# Fitting a minibinder to an LprI-like domain

Let's begin with the surface our binder covers. It is mostly helical, with one short loop, and it mixes alanines and leucines with charged and polar side chains. It belongs to a lysozyme inhibitor LprI-like N-terminal domain-containing protein from Pseudomonadota.

Here is the target: MKPLYLLLAIPALLLSTGSQAQMFNQEYEKCNQNTTVSIVDCVNKQAKKWDTRLNKSYKALMERSDAAQQAPLKSAQRQWIQYRDANCQFYALGDGSISQINAAECLRAMTQERTCEIEAANRYEGGPQAGCK

And here is our 79-residue starting minibinder: MSEEKAEELMKELEELIERLKELKKEGEDEYSKEYSALRFSLLTEFFNGGEPFYFDLDDEQYDRIRERAKEGLEEIDSQ

In silico complex, binder last:
Amino acid sequence: MKPLYLLLAIPALLLSTGSQAQMFNQEYEKCNQNTTVSIVDCVNKQAKKWDTRLNKSYKALMERSDAAQQAPLKSAQRQWIQYRDANCQFYALGDGSISQINAAECLRAMTQERTCEIEAANRYEGGPQAGCK
Amino acid sequence: MSEEKAEELMKELEELIERLKELKKEGEDEYSKEYSALRFSLLTEFFNGGEPFYFDLDDEQYDRIRERAKEGLEEIDSQ
Repeated sequence: MKPLYLLLAIPALLLSTGSQAQMFNQEYEKCNQNTTVSIVDCVNKQAKKWDTRLNKSYKALMERSDAAQQAPLKSAQRQWIQYRDANCQFYALGDGSISQINAAECLRAMTQERTCEIEAANRYEGGPQAGCK
Repeated sequence: MSEEKAEELMKELEELIERLKELKKEGEDEYSKEYSALRFSLLTEFFNGGEPFYFDLDDEQYDRIRERAKEGLEEIDSQ
């Protein structure tokens, strides 16, 4: 008697790809100011905060690891530093004044992402995670 | 730890500071590719990336390098 199925349109799946430490995220937007110099200065201060946090978490992870884990962790971190520098240098060599912003933001974002990985490892949670705050 | 590693890094830092000063005297600034890229390289000397003894440096050796980099930036900016 009632053939009417209310096929509610499946709401468009908003693919919430969790907020990872991406370039030009909400942290960058706090630095969106009037001049390239002021933007770069603000972004570099954010990157420094993440670097300080990374150093603390890396030290903690090294201290709790035995020699079998310390060697590959140290090797991975040294390689990550080289990768970060090369990757962000690519942005620094771009055209126009945007290249300075891109390089600074690259450093901030990559340092945040690595910090989150190390902190997760310290909690034995490892693997892909939403960004840490 | 290794005085050789600390001296090597300090030498690289001094060469980078000097190159930036030369570029600025040649009229380059924060809007040119080479100047901005080298200034970024100087900036990365502050970030050890979680390895406080990246070149087998102790904290005092590392702090000297960071302080020299900060001084170098101030010298370049005041030129």

The binder's second helix lays F40 against target C88, A92, A103 and L107, while binder K33 pairs with target D95. Every structure and outcome here comes from computation, and none from measurement.

## 1. A37S

With A37S in place, predicted binding falls. Binder A37, in helix 2, rests against target L93, and serine may suit that greasy neighbor less well. The variant has no reliable pose, so we keep the starting design.

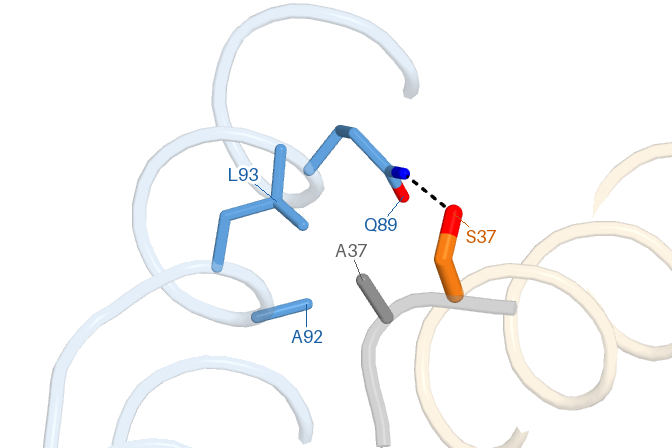
A37S beside target Q89, A92 and L93, with the old side chain gray, the new orange and target residues blue. The close-ups each come from a single predicted structure, whose polar contacts are dashed; the text counts only contacts that most of the models share.

## 2. A37V+G49F

The predicted outcome of A37V+G49F is a loss of binding. Binder G49 sits in a loop, its backbone hydrogen-bonded to target D51 and Q77. Phenylalanine could distort that loop, or valine could crowd target L93, but we get no trustworthy structure to check.

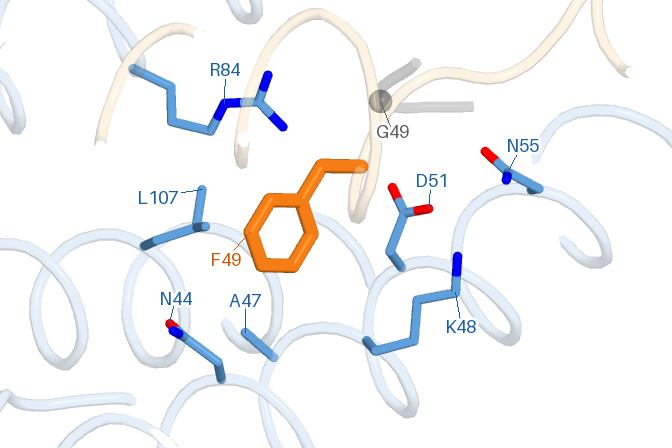
G49F, laid onto the earlier pose, near target D51, N55 and R84.

## 3. A37S+N48L

The modelled interaction benefits from A37S+N48L. At the end of helix 2, binder N48 only grazes the target, whereas leucine settles against target A47, D51 and L107. The pose shifts, and the binder's G49 backbone trades target Q77 for R84. Since A37S alone hurts, the credit probably goes to leucine burying nonpolar surface. Both mutations enter the running best.

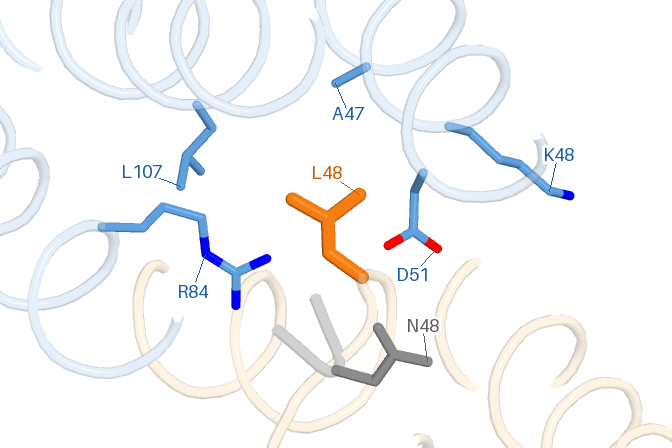
N48L near target A47, D51 and L107, with the old binder laid onto the new pose.

## 4. E30N+L48N

With E30N+L48N, predicted binding falls sharply, and no dependable pose emerges. We give up that leucine and also alter binder E30, a loop residue lying against target Q100. Losing the leucine's packing is a plausible cause, though either mutation could contribute.

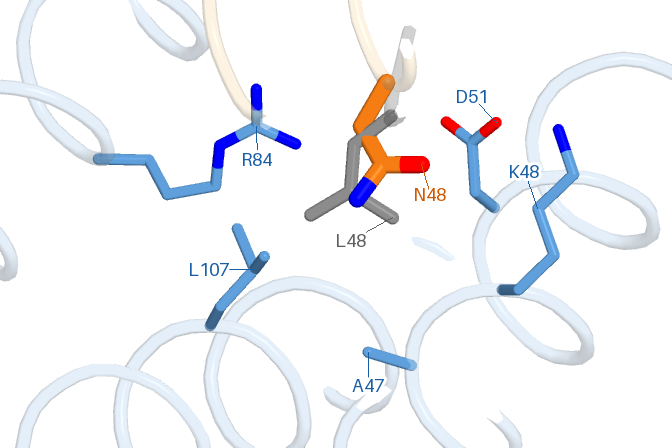
L48N beside target A47, D51 and L107.

## 5. F40W

F40W brings a predicted loss of binding. Binder F40 now nestles among target D85, C88, Q89, A92 and L107. Tryptophan cannot be placed convincingly, which suggests that its larger ring outgrows the space.

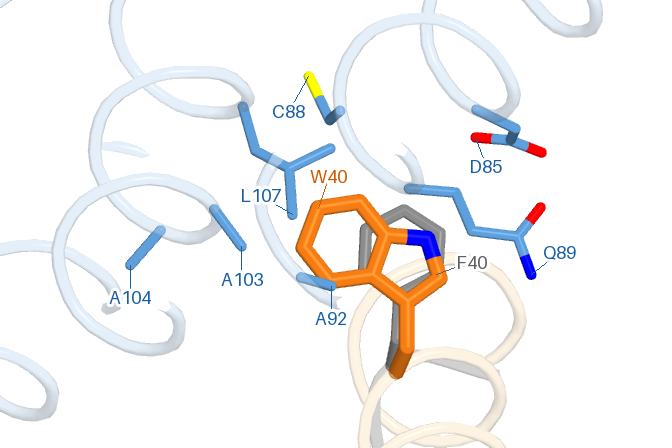
F40W, laid onto the earlier pose, among target C88, A92 and L107.

## 6. E51A

The computed interaction is essentially unaffected by E51A. Binder E51, in helix 3, forms a salt bridge with target R78, while alanine makes no lasting contact. Perhaps that bridge is worth little, or new contacts, such as binder F53 against target Y58, compensate. The running best keeps E51.

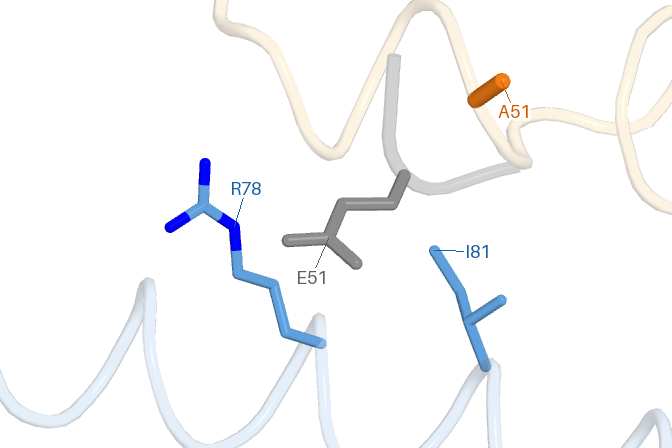
E51A beside target R78 and I81.

## 7. G49Y+R66M

With G49Y+R66M in place, expected binding drops steeply. The binder's G49 backbone bonds to target D51 and R84, and its R66, in helix 4, forms a salt bridge with target D51. Tyrosine may strain the loop, and methionine cannot keep the bridge, but the new pose is uncertain.

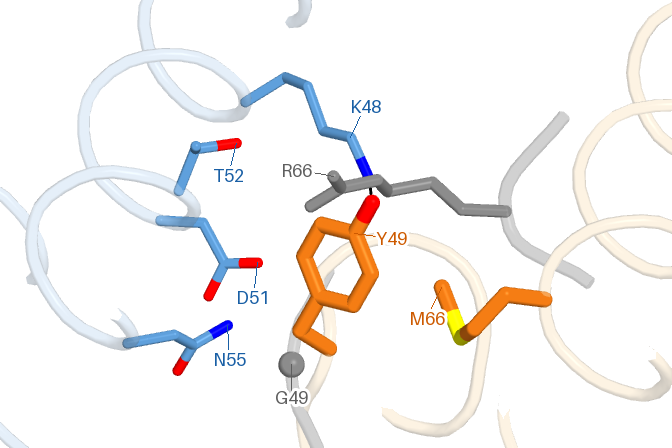
G49Y+R66M near target K48, D51, T52 and N55.

## 8. Y31W

The outcome of Y31W is a large predicted loss. Binder Y31 reaches from a loop to lie against target G96 and S97. Such small residues let a ring approach the backbone closely, so tryptophan may simply not fit. No clear pose is available to confirm that.

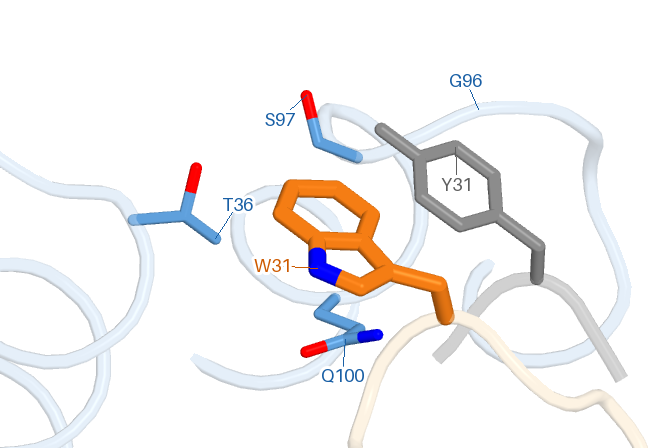
Y31W beside target T36, G96, S97 and Q100.

## 9. L43M+D59Q

The modelled interaction suffers with L43M+D59Q. Binder L43 leans on target L107, and binder D59 pairs with target K59. One mutation reshapes a hydrophobic contact and the other removes a charge. The pose is unresolved, and we cannot separate their effects.

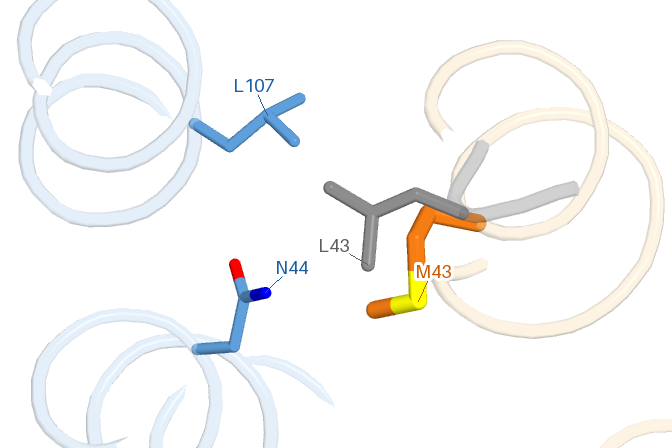
L43M beside target N44 and L107.

## 10. T44A+R66Q

With T44A+R66Q, predicted binding rises. Binder T44 touches target D85 and L107; as alanine, it instead makes a backbone hydrogen bond to target R84. Binder Q66 replaces the salt bridge to target D51 with a hydrogen bond and removes a positive charge beside target K48. A closer fit or less repulsion could explain the gain, and we carry both forward.

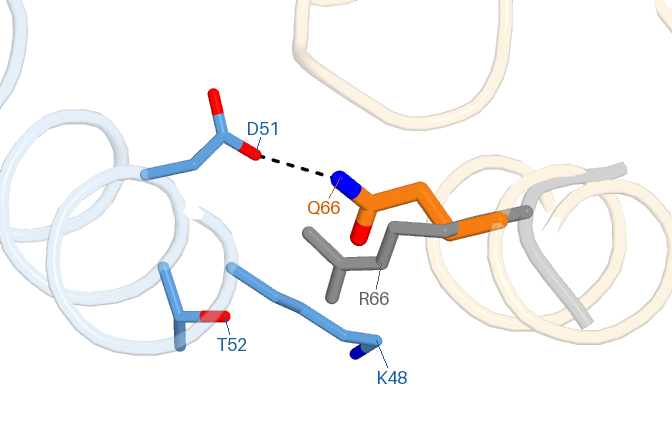
R66Q beside target K48, D51 and T52.

## 11. F40Q+G50L

F40Q+G50L produces a large computed loss of binding, with no credible pose. Glutamine puts a polar group where the binder's ring covers target C88, A92 and L107. Binder G50 only skims target I81 and R84, but leucine there could restrict the loop.

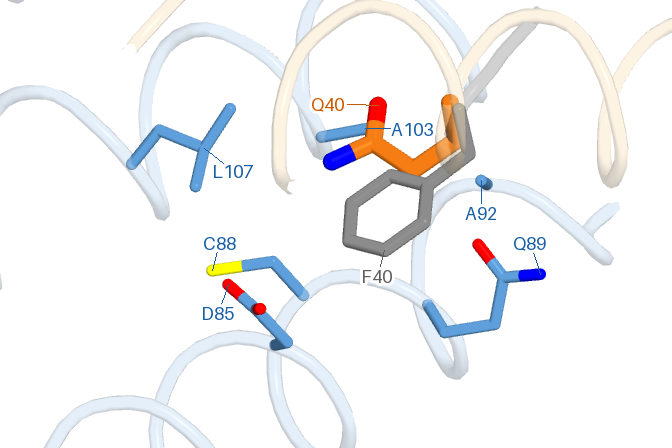
F40Q among target C88, A92, A103 and L107.

## 12. E26S

The predicted interaction benefits from E26S, which joins the running best. Neither side chain at this helix 1 position holds a steady contact with the target. Nearby, binder E30 trades packing for a backbone hydrogen bond to target Q100, which binder Y31 now also touches. Any effect seems indirect.

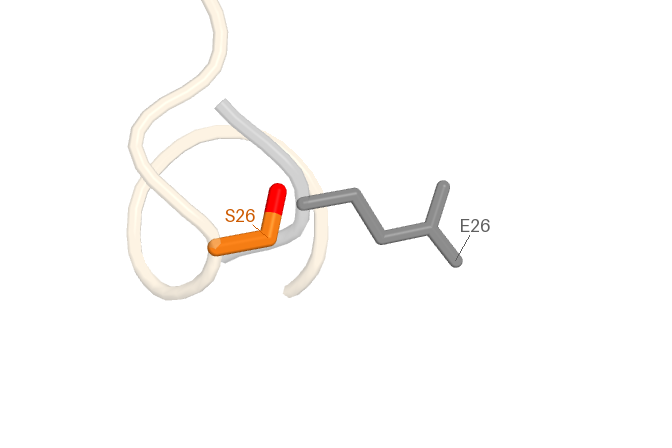
E26S, with no target residue close enough to draw.

## 13. E30P+F40A+F53Q+Y54R

With E30P+F40A+F53Q+Y54R, modelled binding falls. Proline loses the backbone bond to target Q100, and alanine hardly reaches the patch that binder F40 fills. In helix 3, binder Y54 gives up its place against target L54, N55, Y58, Q77 and I81, and arginine engages target R78 instead. Binder Q53 gains a hydrogen bond to target Q77, but the new polar contacts apparently cannot repay the lost packing.

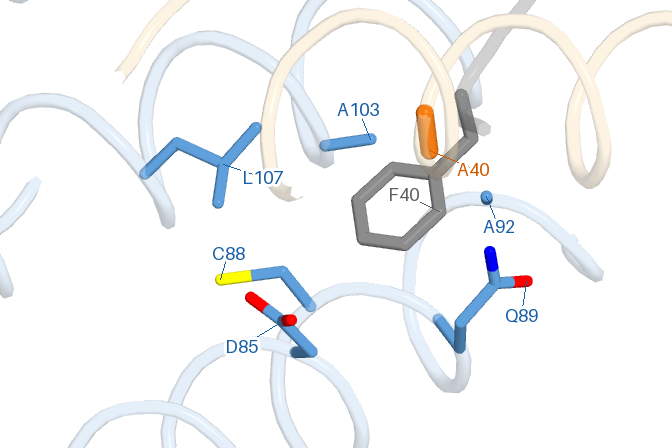
F40A among target C88, A92, A103 and L107.

## 14. D59E

D59E makes no real change to predicted binding. The longer side chain, in helix 4, loses the salt bridge to target K59 and merely brushes it. That pairing looks dispensable, at least while the charge remains. We keep binder D59.

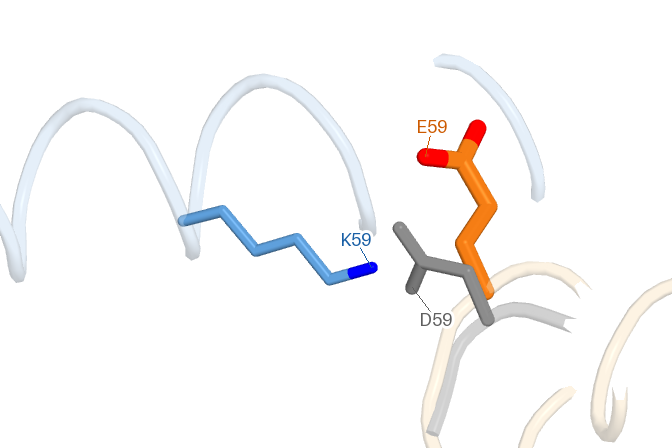
D59E beside target K59.

## 15. F53E

The computed interaction suffers badly with F53E. Binder F53 scarcely meets target N55, and glutamate only grazes target Y58, M62, K74 and R78, so direct contacts explain little. Elsewhere, binder G49 loses its bond to target D51, and binder E51 its bridge to target R78. The new charge may unsettle helix 3.

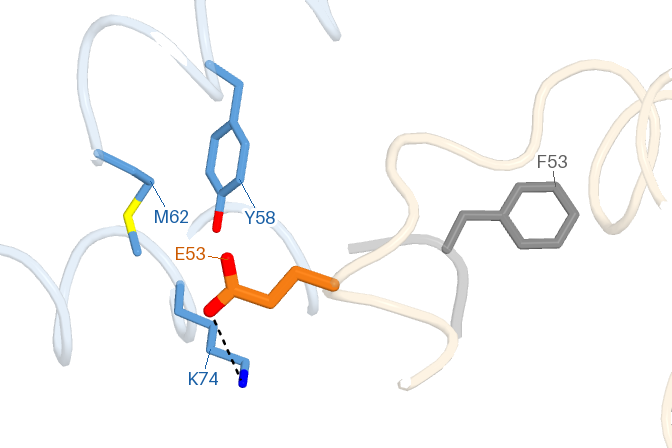
F53E near target Y58, M62 and K74, with the old binder laid onto the new pose.

## 16. A44E

With A44E in place, predicted binding plunges, leaving no reliable pose. Binder A44 sits close enough for its backbone to bond to target R84. Glutamate probably crowds that spot and may be repelled by target D85.

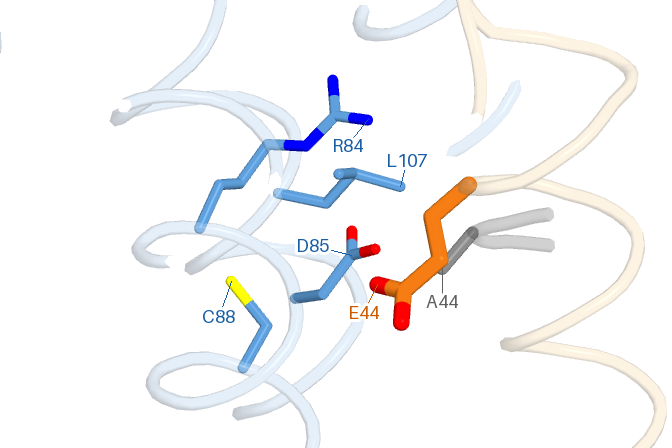
A44E beside target R84, D85, C88 and L107.

## 17. Y62K

The outcome of Y62K is a predicted gain, and we carry it forward. Binder Y62, in helix 4, hydrogen-bonds to target D51, whereas lysine just brushes target N55. The binder's G49 backbone also loses its bond to target D51. The contacts don't explain this improvement.

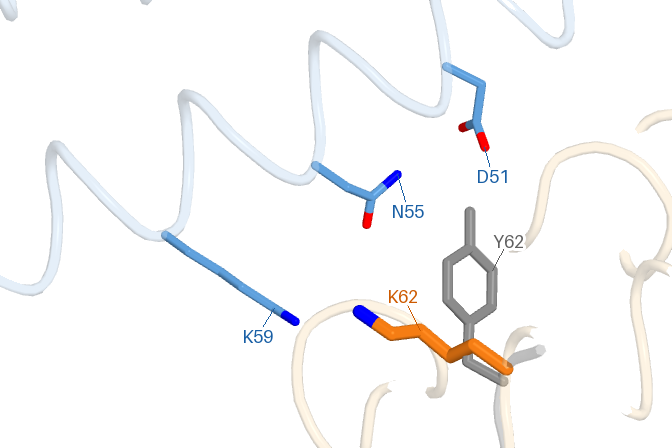
Y62K near target D51, N55 and K59.

## 18. K33Q+R39H+L43K+L73K

The modelled interaction suffers greatly with K33Q+R39H+L43K+L73K. Glutamine cannot keep binder K33's salt bridge to target D95. The other three positions touch the target only lightly, though L43K puts a charge near target L107. With four mutations and no settled pose, we can't assign blame.

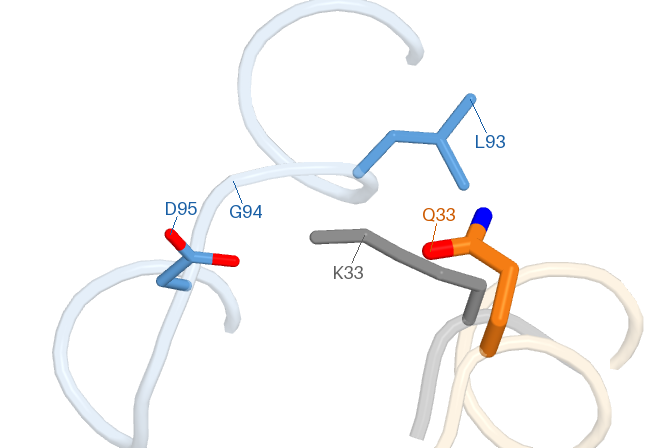
K33Q, laid onto the earlier pose, beside target L93, G94 and D95.

## 19. E30I+Y35F+R64E+L73F

With E30I+Y35F+R64E+L73F, predicted binding rises. Binder position 30 goes from a glancing contact with target Q100 to a backbone hydrogen bond. Binder positions 35 and 73 remain marginal contacts, and 64 has no steady one. Elsewhere, binder Y31, S36 and F40 gain contacts with target T36, Q100 and A103, respectively. This may reflect better seating, though no single mutation can claim it. All four stay.

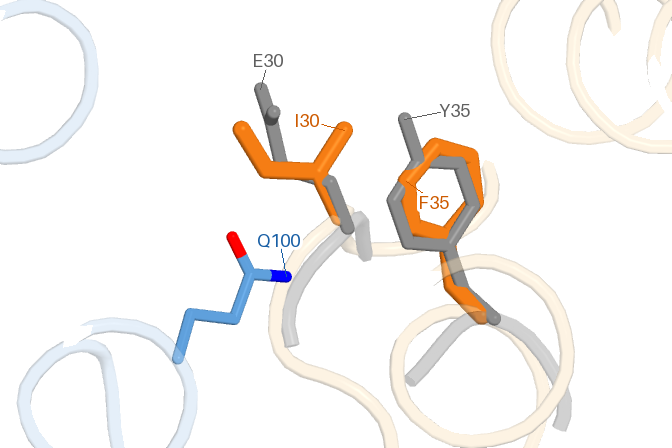
E30I+Y35F beside target Q100.

## What this target wants

That variant is our overall best, predicted to bind far better than the start. It carries E26S+E30I+Y35F+A37S+T44A+N48L+Y62K+R64E+R66Q+L73F.

Here is its sequence: MSEEKAEELMKELEELIERLKELKKSGEDIYSKEFSSLRFSLLAEFFLGGEPFYFDLDDEQKDEIQERAKEGFEEIDSQ

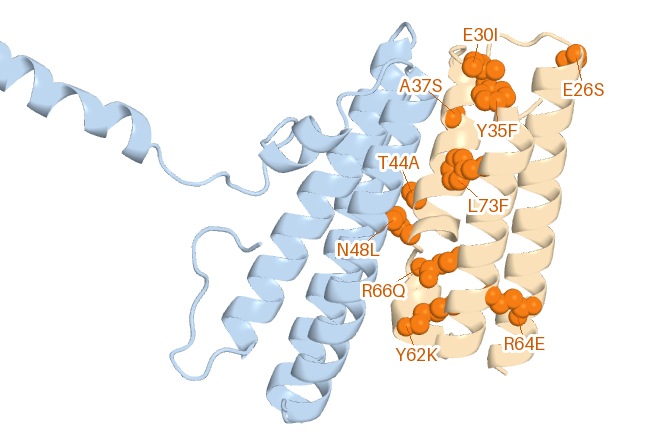
The final complex, with the target pale blue, the binder pale orange and side chains that differ from the start as orange spheres.

So what do the predictions favor? At the center, they favor a nonpolar face on binder helix 2 around target L107: phenylalanine at 40, leucines at 43 and 48, and a small residue at 44. On one flank, they favor binder Y31 against target G96 and S97, and K33 paired with target D95. On the other, they favor binder glycines at 49 and 50, aromatics at 53 and 54, and a neutral hydrogen-bonding residue at 66 beside target K48 and D51. Several of these preferences rest on combined mutations, so hold them loosely.

The predictions are largely indifferent to the salt bridges from binder 51 and 59. They argue against tryptophan at binder 31 or 40, glutamate at 44 or 53 and, less certainly, bulk in the glycine loop or trading the central packing for polar contacts.